Side-chain replacements in a minibinder against a bacterial DUF559 protein

The binder covers a mixed surface of helices, loops and short strands on a bacterial DUF559 domain-containing protein, where charged residues flank exposed aromatic and aliphatic side chains. All structures and outcomes are computed, and none comes from an assay.

Target sequence: MPNTSNPALRAYAQKLRRNMTAEERRLWNGFLRSLPFTVNRQKVIGNFIVDFYCARARLVIELDGSQHYRKTGKAADHARDAFLNSLGLTVLRYSNLDINRNFTGVCADIARHLP

Starting binder, 92 residues: MEGEKYEFESEEEKKELIEIIKEYAEIVKELIKSIKKPSKELKEFLKEEGKYLKKNLKEAKTDYEKLMVYYRFLKKGIEVLFFFKEKEKKEQ

Predicted starting complex, target first:
Amino acid sequence: MPNTSNPALRAYAQKLRRNMTAEERRLWNGFLRSLPFTVNRQKVIGNFIVDFYCARARLVIELDGSQHYRKTGKAADHARDAFLNSLGLTVLRYSNLDINRNFTGVCADIARHLP
Amino acid sequence: MEGEKYEFESEEEKKELIEIIKEYAEIVKELIKSIKKPSKELKEFLKEEGKYLKKNLKEAKTDYEKLMVYYRFLKKGIEVLFFFKEKEKKEQ
Repeated sequence: MPNTSNPALRAYAQKLRRNMTAEERRLWNGFLRSLPFTVNRQKVIGNFIVDFYCARARLVIELDGSQHYRKTGKAADHARDAFLNSLGLTVLRYSNLDINRNFTGVCADIARHLP
Repeated sequence: MEGEKYEFESEEEKKELIEIIKEYAEIVKELIKSIKKPSKELKEFLKEEGKYLKKNLKEAKTDYEKLMVYYRFLKKGIEVLFFFKEKEKKEQ
């Protein structure tokens, strides 16, 4: 559930949830939605909107469709991860190529972090 | 592995991403319009993100890569604009 008090921001968060990329839909429909744990999509945590969040597992899952693209983005990812880690959350990142070419491996890796 | 290309799996996936980008661009536009007192910090963030967008677009080699650059730019923008909009509301 997004943690925002602004009605307009809630509407935008709903639009984000309805507009999943193909890779997000693949991971959601093919694995995450069938787990015995609630997984939230496009969850607001602090200053960030994370792709997937599982409170029971204390797990954030991020799909980075261009992670190797933005070499300067690695510092921003580090700061984001440090913040999420400070809240006791584990952050897993997968490229869209990981989703498209090694879906089973992605799911197995996620599963290793589930209770 | 070597020579792996970031490409769409289908034309339908490309079309879907274009529609997402359009929707996200509208959200960004509306959020920018709705911020009554944009701080110097927000203005500098937007300027720097524009520089990164331009650089990343020059480096993108496929339509998939270009569209993902736009997608990530807009998503990051929404995230930061959400923060500044929430901050503005709490101060009112």

Each variant is compared with the parent, the best design so far. All replacements are in the binder.

(1) The predicted effect of E9R with F82A is a large improvement, and both are kept. Binder loop residue Arg9 approaches the like-charged target Arg26, whereas glutamate grazed Asn100. In helix 3, Phe82 lay against target Leu9 and Tyr12; alanine retains Leu9 and adds a backbone hydrogen bond to Asn6. Binder Lys75 exchanges target Glu24 for Gln42 and Ile49. Less bulk may allow closer seating, but neither replacement is isolated.

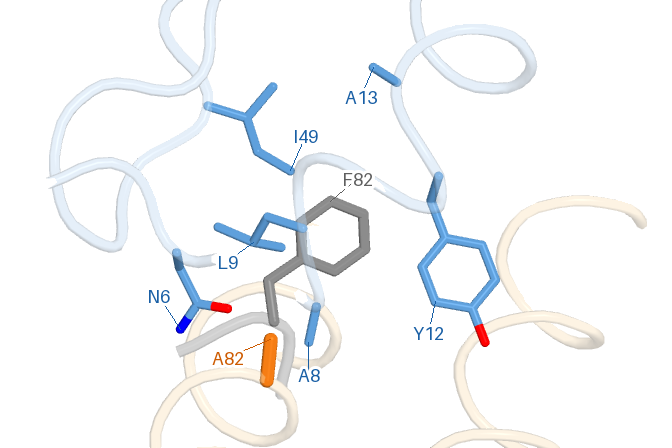
F82A near target Asn6, Leu9 and Tyr12, with the old side chain gray, the new one orange and target residues blue. Here and below, any dashes link polar atoms that lie close in one sampled model; the text follows the consensus of the predictions, so the two can differ.

(2) R72Q, E79D and F83I, all in helix 3, cause a steep decline in predicted affinity. No reliable pose emerges. In the parent, Arg72 and Glu79 form salt bridges with target Asp64 and Arg80, and Phe83 rests on target Asn47. The shorter aspartate may fall short of its partner, although the cause is unresolved.

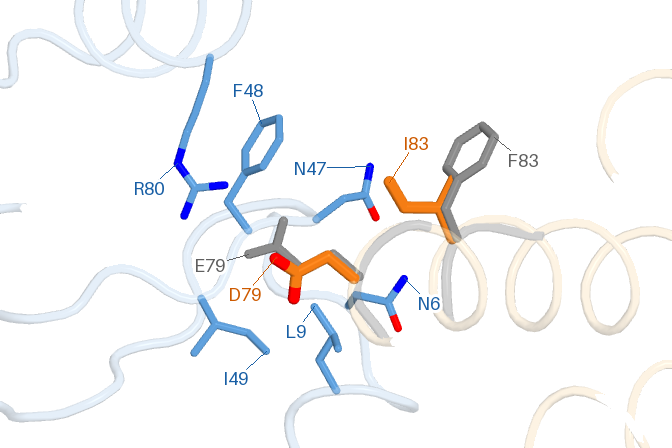
E79D and F83I, overlaid on the parent's pose, near target Asn47, Ile49 and Arg80.

(3) Against the parent, E23L with R72H and K76R is computed to bind better, and all three are carried forward. In helix 1, Leu23 trades a hydrogen bond to target Asn19 for packing against Lys15 and Asn19. His72 gives up the target Asp64 salt bridge and bonds to the Gly65 backbone. Position 76 has no lasting contact either way, while binder Glu4 gains a salt bridge with target Arg101. The individual contributions are unknown.

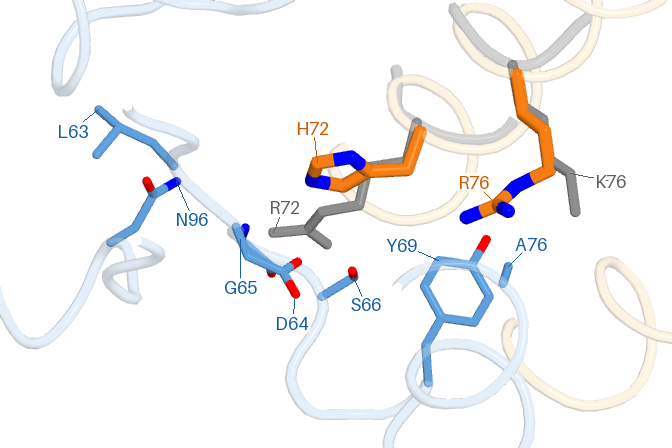
R72H and K76R near target Asp64, Gly65 and Tyr69.

(4) Introduced together, I27L, V69I and R76H are neutral for predicted binding, and the parent stands. Leu27 keeps target Tyr12 and adds Lys15, which binder Leu23 releases. Position 69 still only brushes the target, and position 76 remains unengaged. Packing appears merely redistributed.

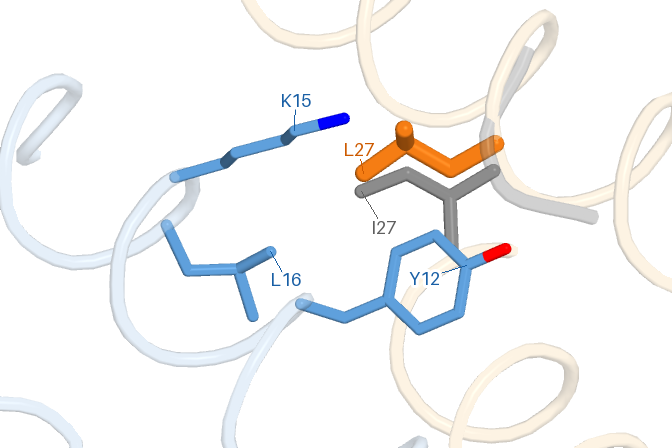
I27L beside target Tyr12, Lys15 and Leu16.

(5) The modelled effect of Y64F, in helix 3, is a reduction in binding. Tyr64 hydrogen-bonds to target Glu23 and Asn96; phenylalanine only lies against them. A ring that occupies this polar site without bonding to it is probably a poor fit.

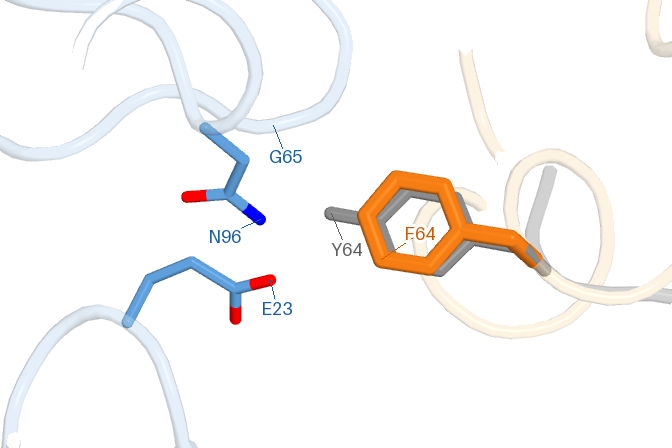
Y64F beside target Glu23 and Asn96.

(6) With E4K and Y52E, predicted affinity shows no real departure from the parent, which is retained. Lys4, in the binder's opening loop, loses target Leu97 and the Arg101 salt bridge. In helix 2, Glu52 only skims target Thr72, where tyrosine packed. These contacts seem to contribute little.

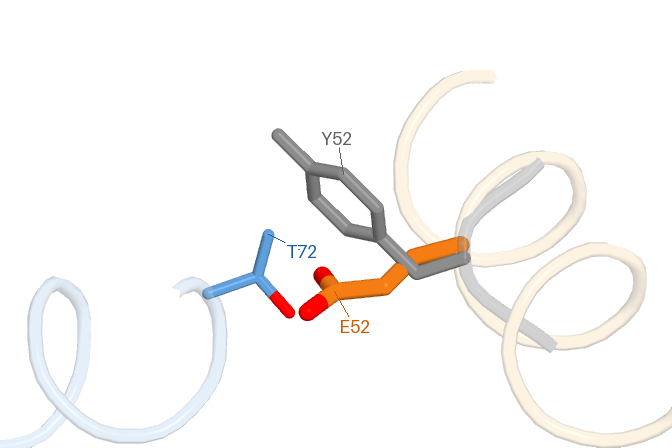
Y52E near target Thr72.

(7) R9L, L23Q and E79L together are computed to bind far worse. The model finds no dependable placement. Leu79 cannot reproduce glutamate's bonds to target Arg80 and the Ile49 backbone, a plausible cause, but the loss of binder Arg9 or of Leu23's packing could also matter.

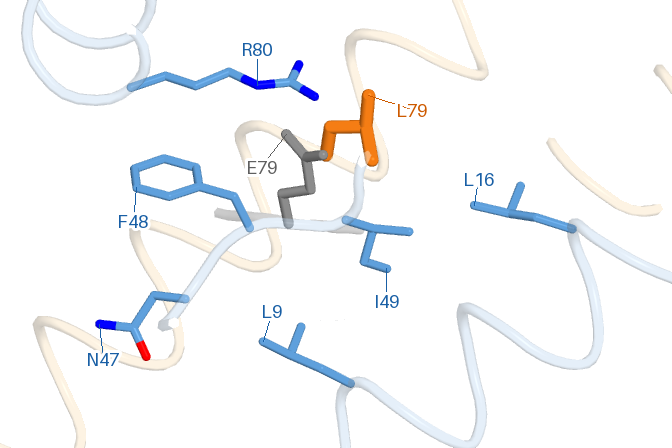
E79L near target Phe48, Ile49 and Arg80.

(8) Introduced into helix 3, E65I is a neutral change for predicted binding and is not kept. Glutamate scarcely reaches target His68, and isoleucine finds no consistent partner, suggesting a peripheral position.

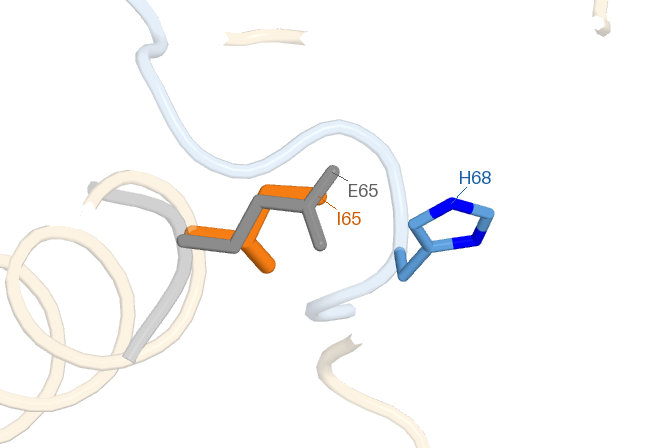
E65I near target His68.

(9) The predicted effect of L31K, in helix 1, is weaker binding. Both side chains pack against target Tyr12, so the contacts alone do not explain it. A flexible, charged lysine may suit this aromatic surface less than leucine does.

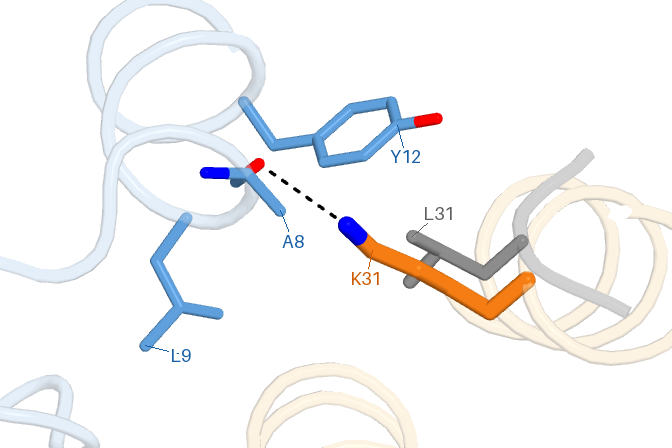
L31K near target Ala8, Leu9 and Tyr12.

(10) E13R, F73P and E86M bring a decline in modelled affinity. Arg13, in helix 1, loosens the contact with target Ala22, and Met86 shifts from target Pro7 to Asn6. Position 73 has no stable target contact, but proline could distort helix 3. Binder Glu30 also loses its hydrogen bond to target Tyr12. No single cause can be assigned.

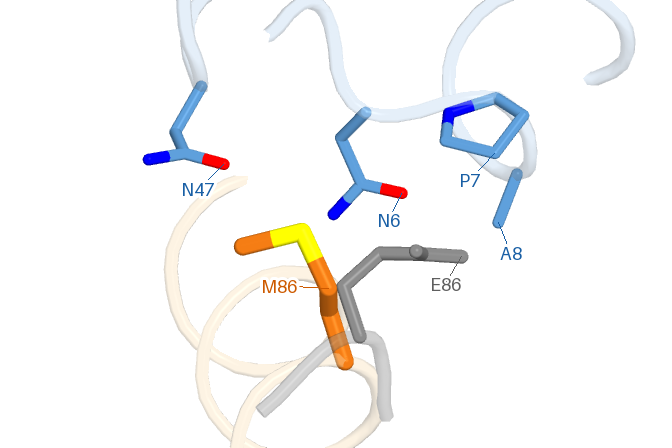
E86M near target Asn6, Pro7 and Ala8.

(11) Relative to the parent, I20Q with Y52L and E86A is predicted to bind far worse. Ile20, in helix 1, packs across target Asn19, Met20 and Thr21; glutamine bonds to the backbone there but keeps only the Asn19 packing. Leu52 retains target Thr72, while Ala86 leaves target Pro7. The new hydrogen bonds may not repay the lost packing.

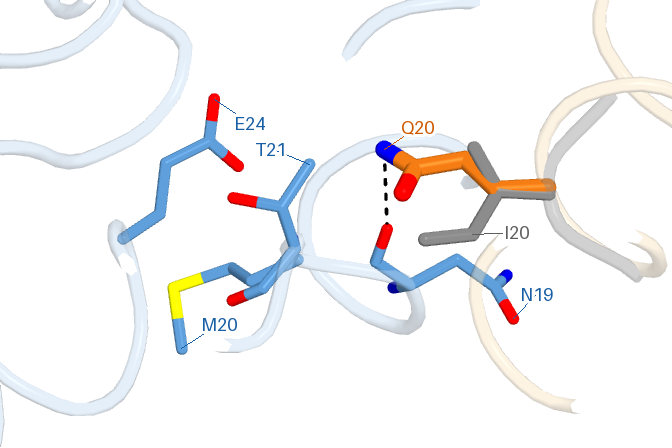
I20Q beside target Asn19, Met20 and Thr21.

(12) Introduced alone, Y64A is an improvement for predicted binding and gives the new parent. Alanine abandons tyrosine's hydrogen bonds to target Glu23 and Asn96. Binder Tyr6 now packs against both and bonds to Glu23. Alanine presumably makes room for this substitute, whereas phenylalanine kept the site occupied without satisfying it.

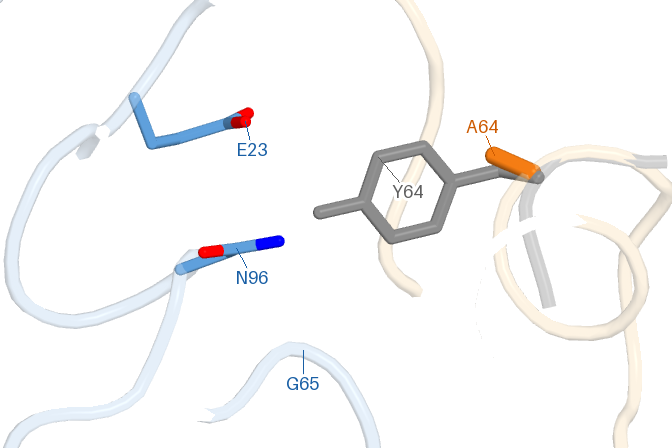
Y64A near target Glu23, Gly65 and Asn96.

(13) The computed effect of E16Q with E79Y is a large reduction in binding. In helix 1, Gln16 turns the salt bridge with target Arg25 into a hydrogen bond. Tyr79 lies against target Leu9 and Phe48 but forfeits Arg80 and the Ile49 backbone. Removing both acidic anchors probably outweighs the aromatic packing.

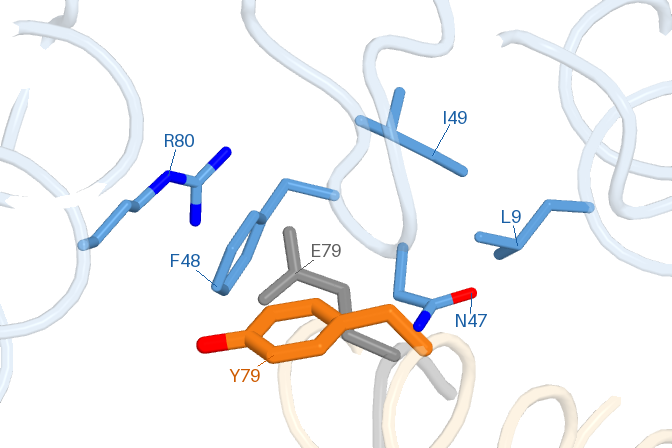
E79Y near target Leu9, Phe48, Ile49 and Arg80.

(14) For R9M, predicted affinity falls sharply. In this parent, Arg9 lies along target Arg26 and hydrogen-bonds to the Asn100 backbone. Methionine merely grazes target Glu23, and binder Tyr6 loses its hold on that residue. Arginine's interactions apparently outweigh the charge repulsion.

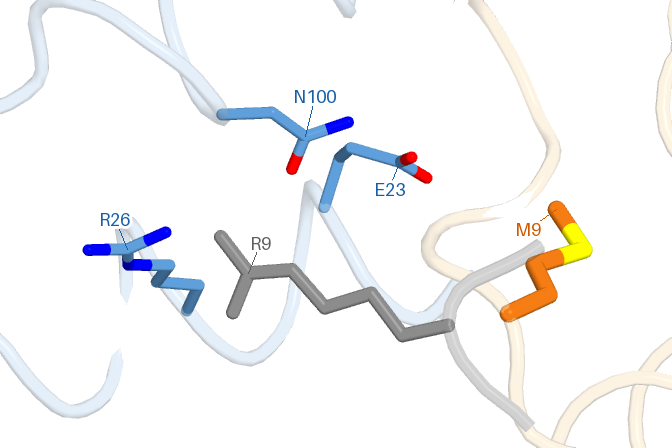
R9M near target Glu23, Arg26 and Asn100.

(15) E13S is modelled as binding far worse than the parent. No convincing pose remains. Glu13 rests on target Ala22 and forms a salt bridge with Arg26, despite the nearby target Glu23. Short, uncharged serine probably supplies neither interaction.

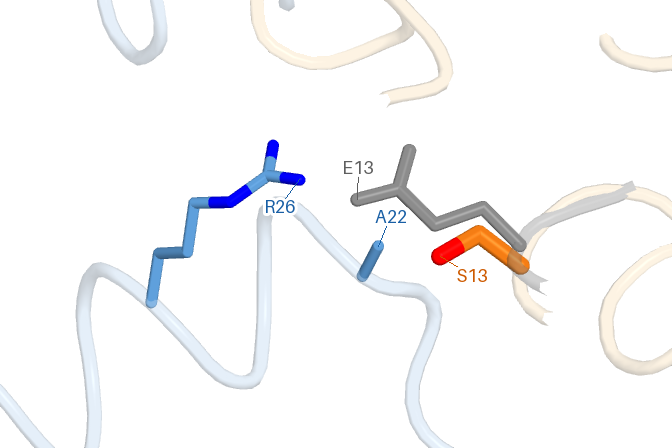
E13S, overlaid on the parent's pose, near target Ala22 and Arg26.

(16) Introduced into helix 3, K75Y is a major setback for predicted binding. The complex cannot be modelled with confidence. Lys75 runs along target Ile49, bonds to Gln42 and pairs with Asp51, a role that a bulky, neutral ring seems unable to fill.

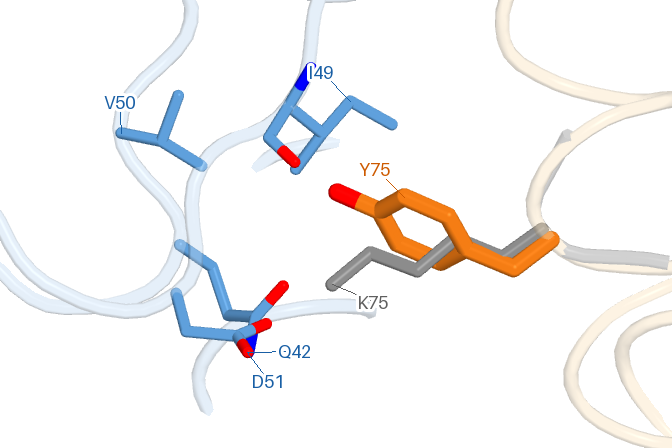
K75Y, overlaid on the parent's pose, near target Gln42, Ile49 and Asp51.

(17) The predicted effect of N56L, in helix 2, is neutral, so the parent stays. Asparagine brushes target His68, whereas leucine packs against Tyr69. Binder Glu59 loses its packing on target His68, perhaps offsetting the gain.

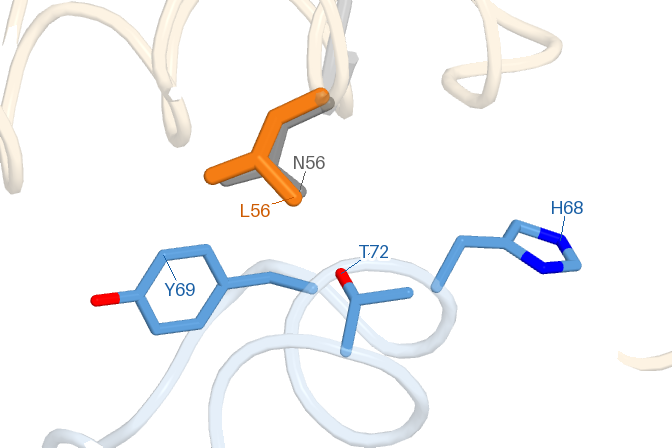
N56L near target His68 and Tyr69.

(18) I20L, A82M and F83Y produce a large decline in predicted affinity. The binder shifts position. Leu20 keeps target Asn19 and Thr21 and adds Met20, but Met82 loses the backbone bond to target Asn6, Tyr83 leaves target Asn47, and binder Glu13 parts from target Arg26. Added bulk in helix 3 may drive the shift, though no replacement is isolated.

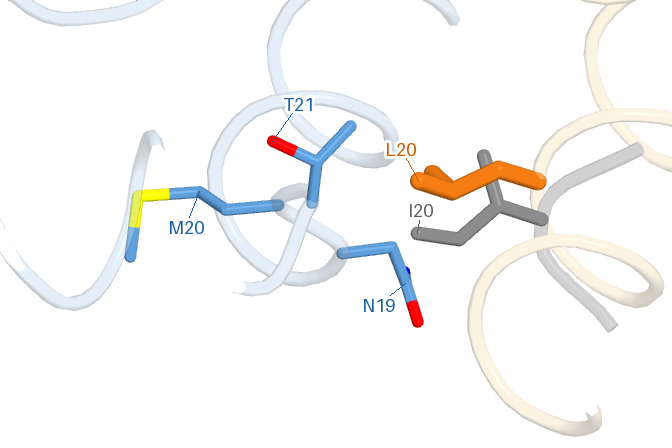
I20L beside target Asn19, Met20 and Thr21.

The best design overall is variant 12, carrying E9R, E23L, Y64A, R72H, K76R and F82A. It has a confidently modelled interface and is predicted to bind far better than the starting binder.

Final sequence: MEGEKYEFRSEEEKKELIEIIKLYAEIVKELIKSIKKPSKELKEFLKEEGKYLKKNLKEAKTDAEKLMVYYHFLKRGIEVLAFFKEKEKKEQ

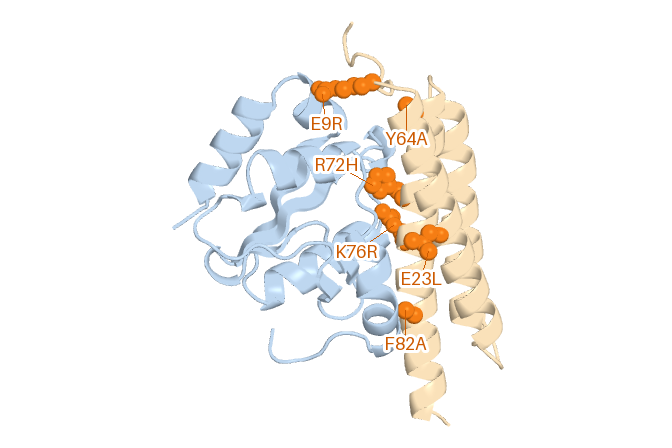
The final complex, with the target pale blue, the binder pale orange and side chains that differ from the start as orange spheres.

For this target, the predictions favor charged anchors matched to specific partners. Single replacements support binder Arg9 at target Arg26 and Asn100, binder Glu13 at target Arg26, and binder Lys75 at target Gln42 and Asp51. Binder Glu79, facing target Arg80 and the Ile49 backbone, also appears important, although it is only ever replaced in combination.

Nonpolar packing is favored from binder Leu31 onto target Tyr12 and, less certainly, from binder Ile20 and Leu23 around target Asn19. Alanine is preferred at binder position 64, apparently admitting binder Tyr6, and more tentatively at 82. Binder positions 56 and 65 tolerate the replacements tried. The predictions argue against exchanging charged anchors for neutral side chains, placing lysine at position 31, or setting a ring with no hydrogen-bonding group against target Glu23 and Asn96.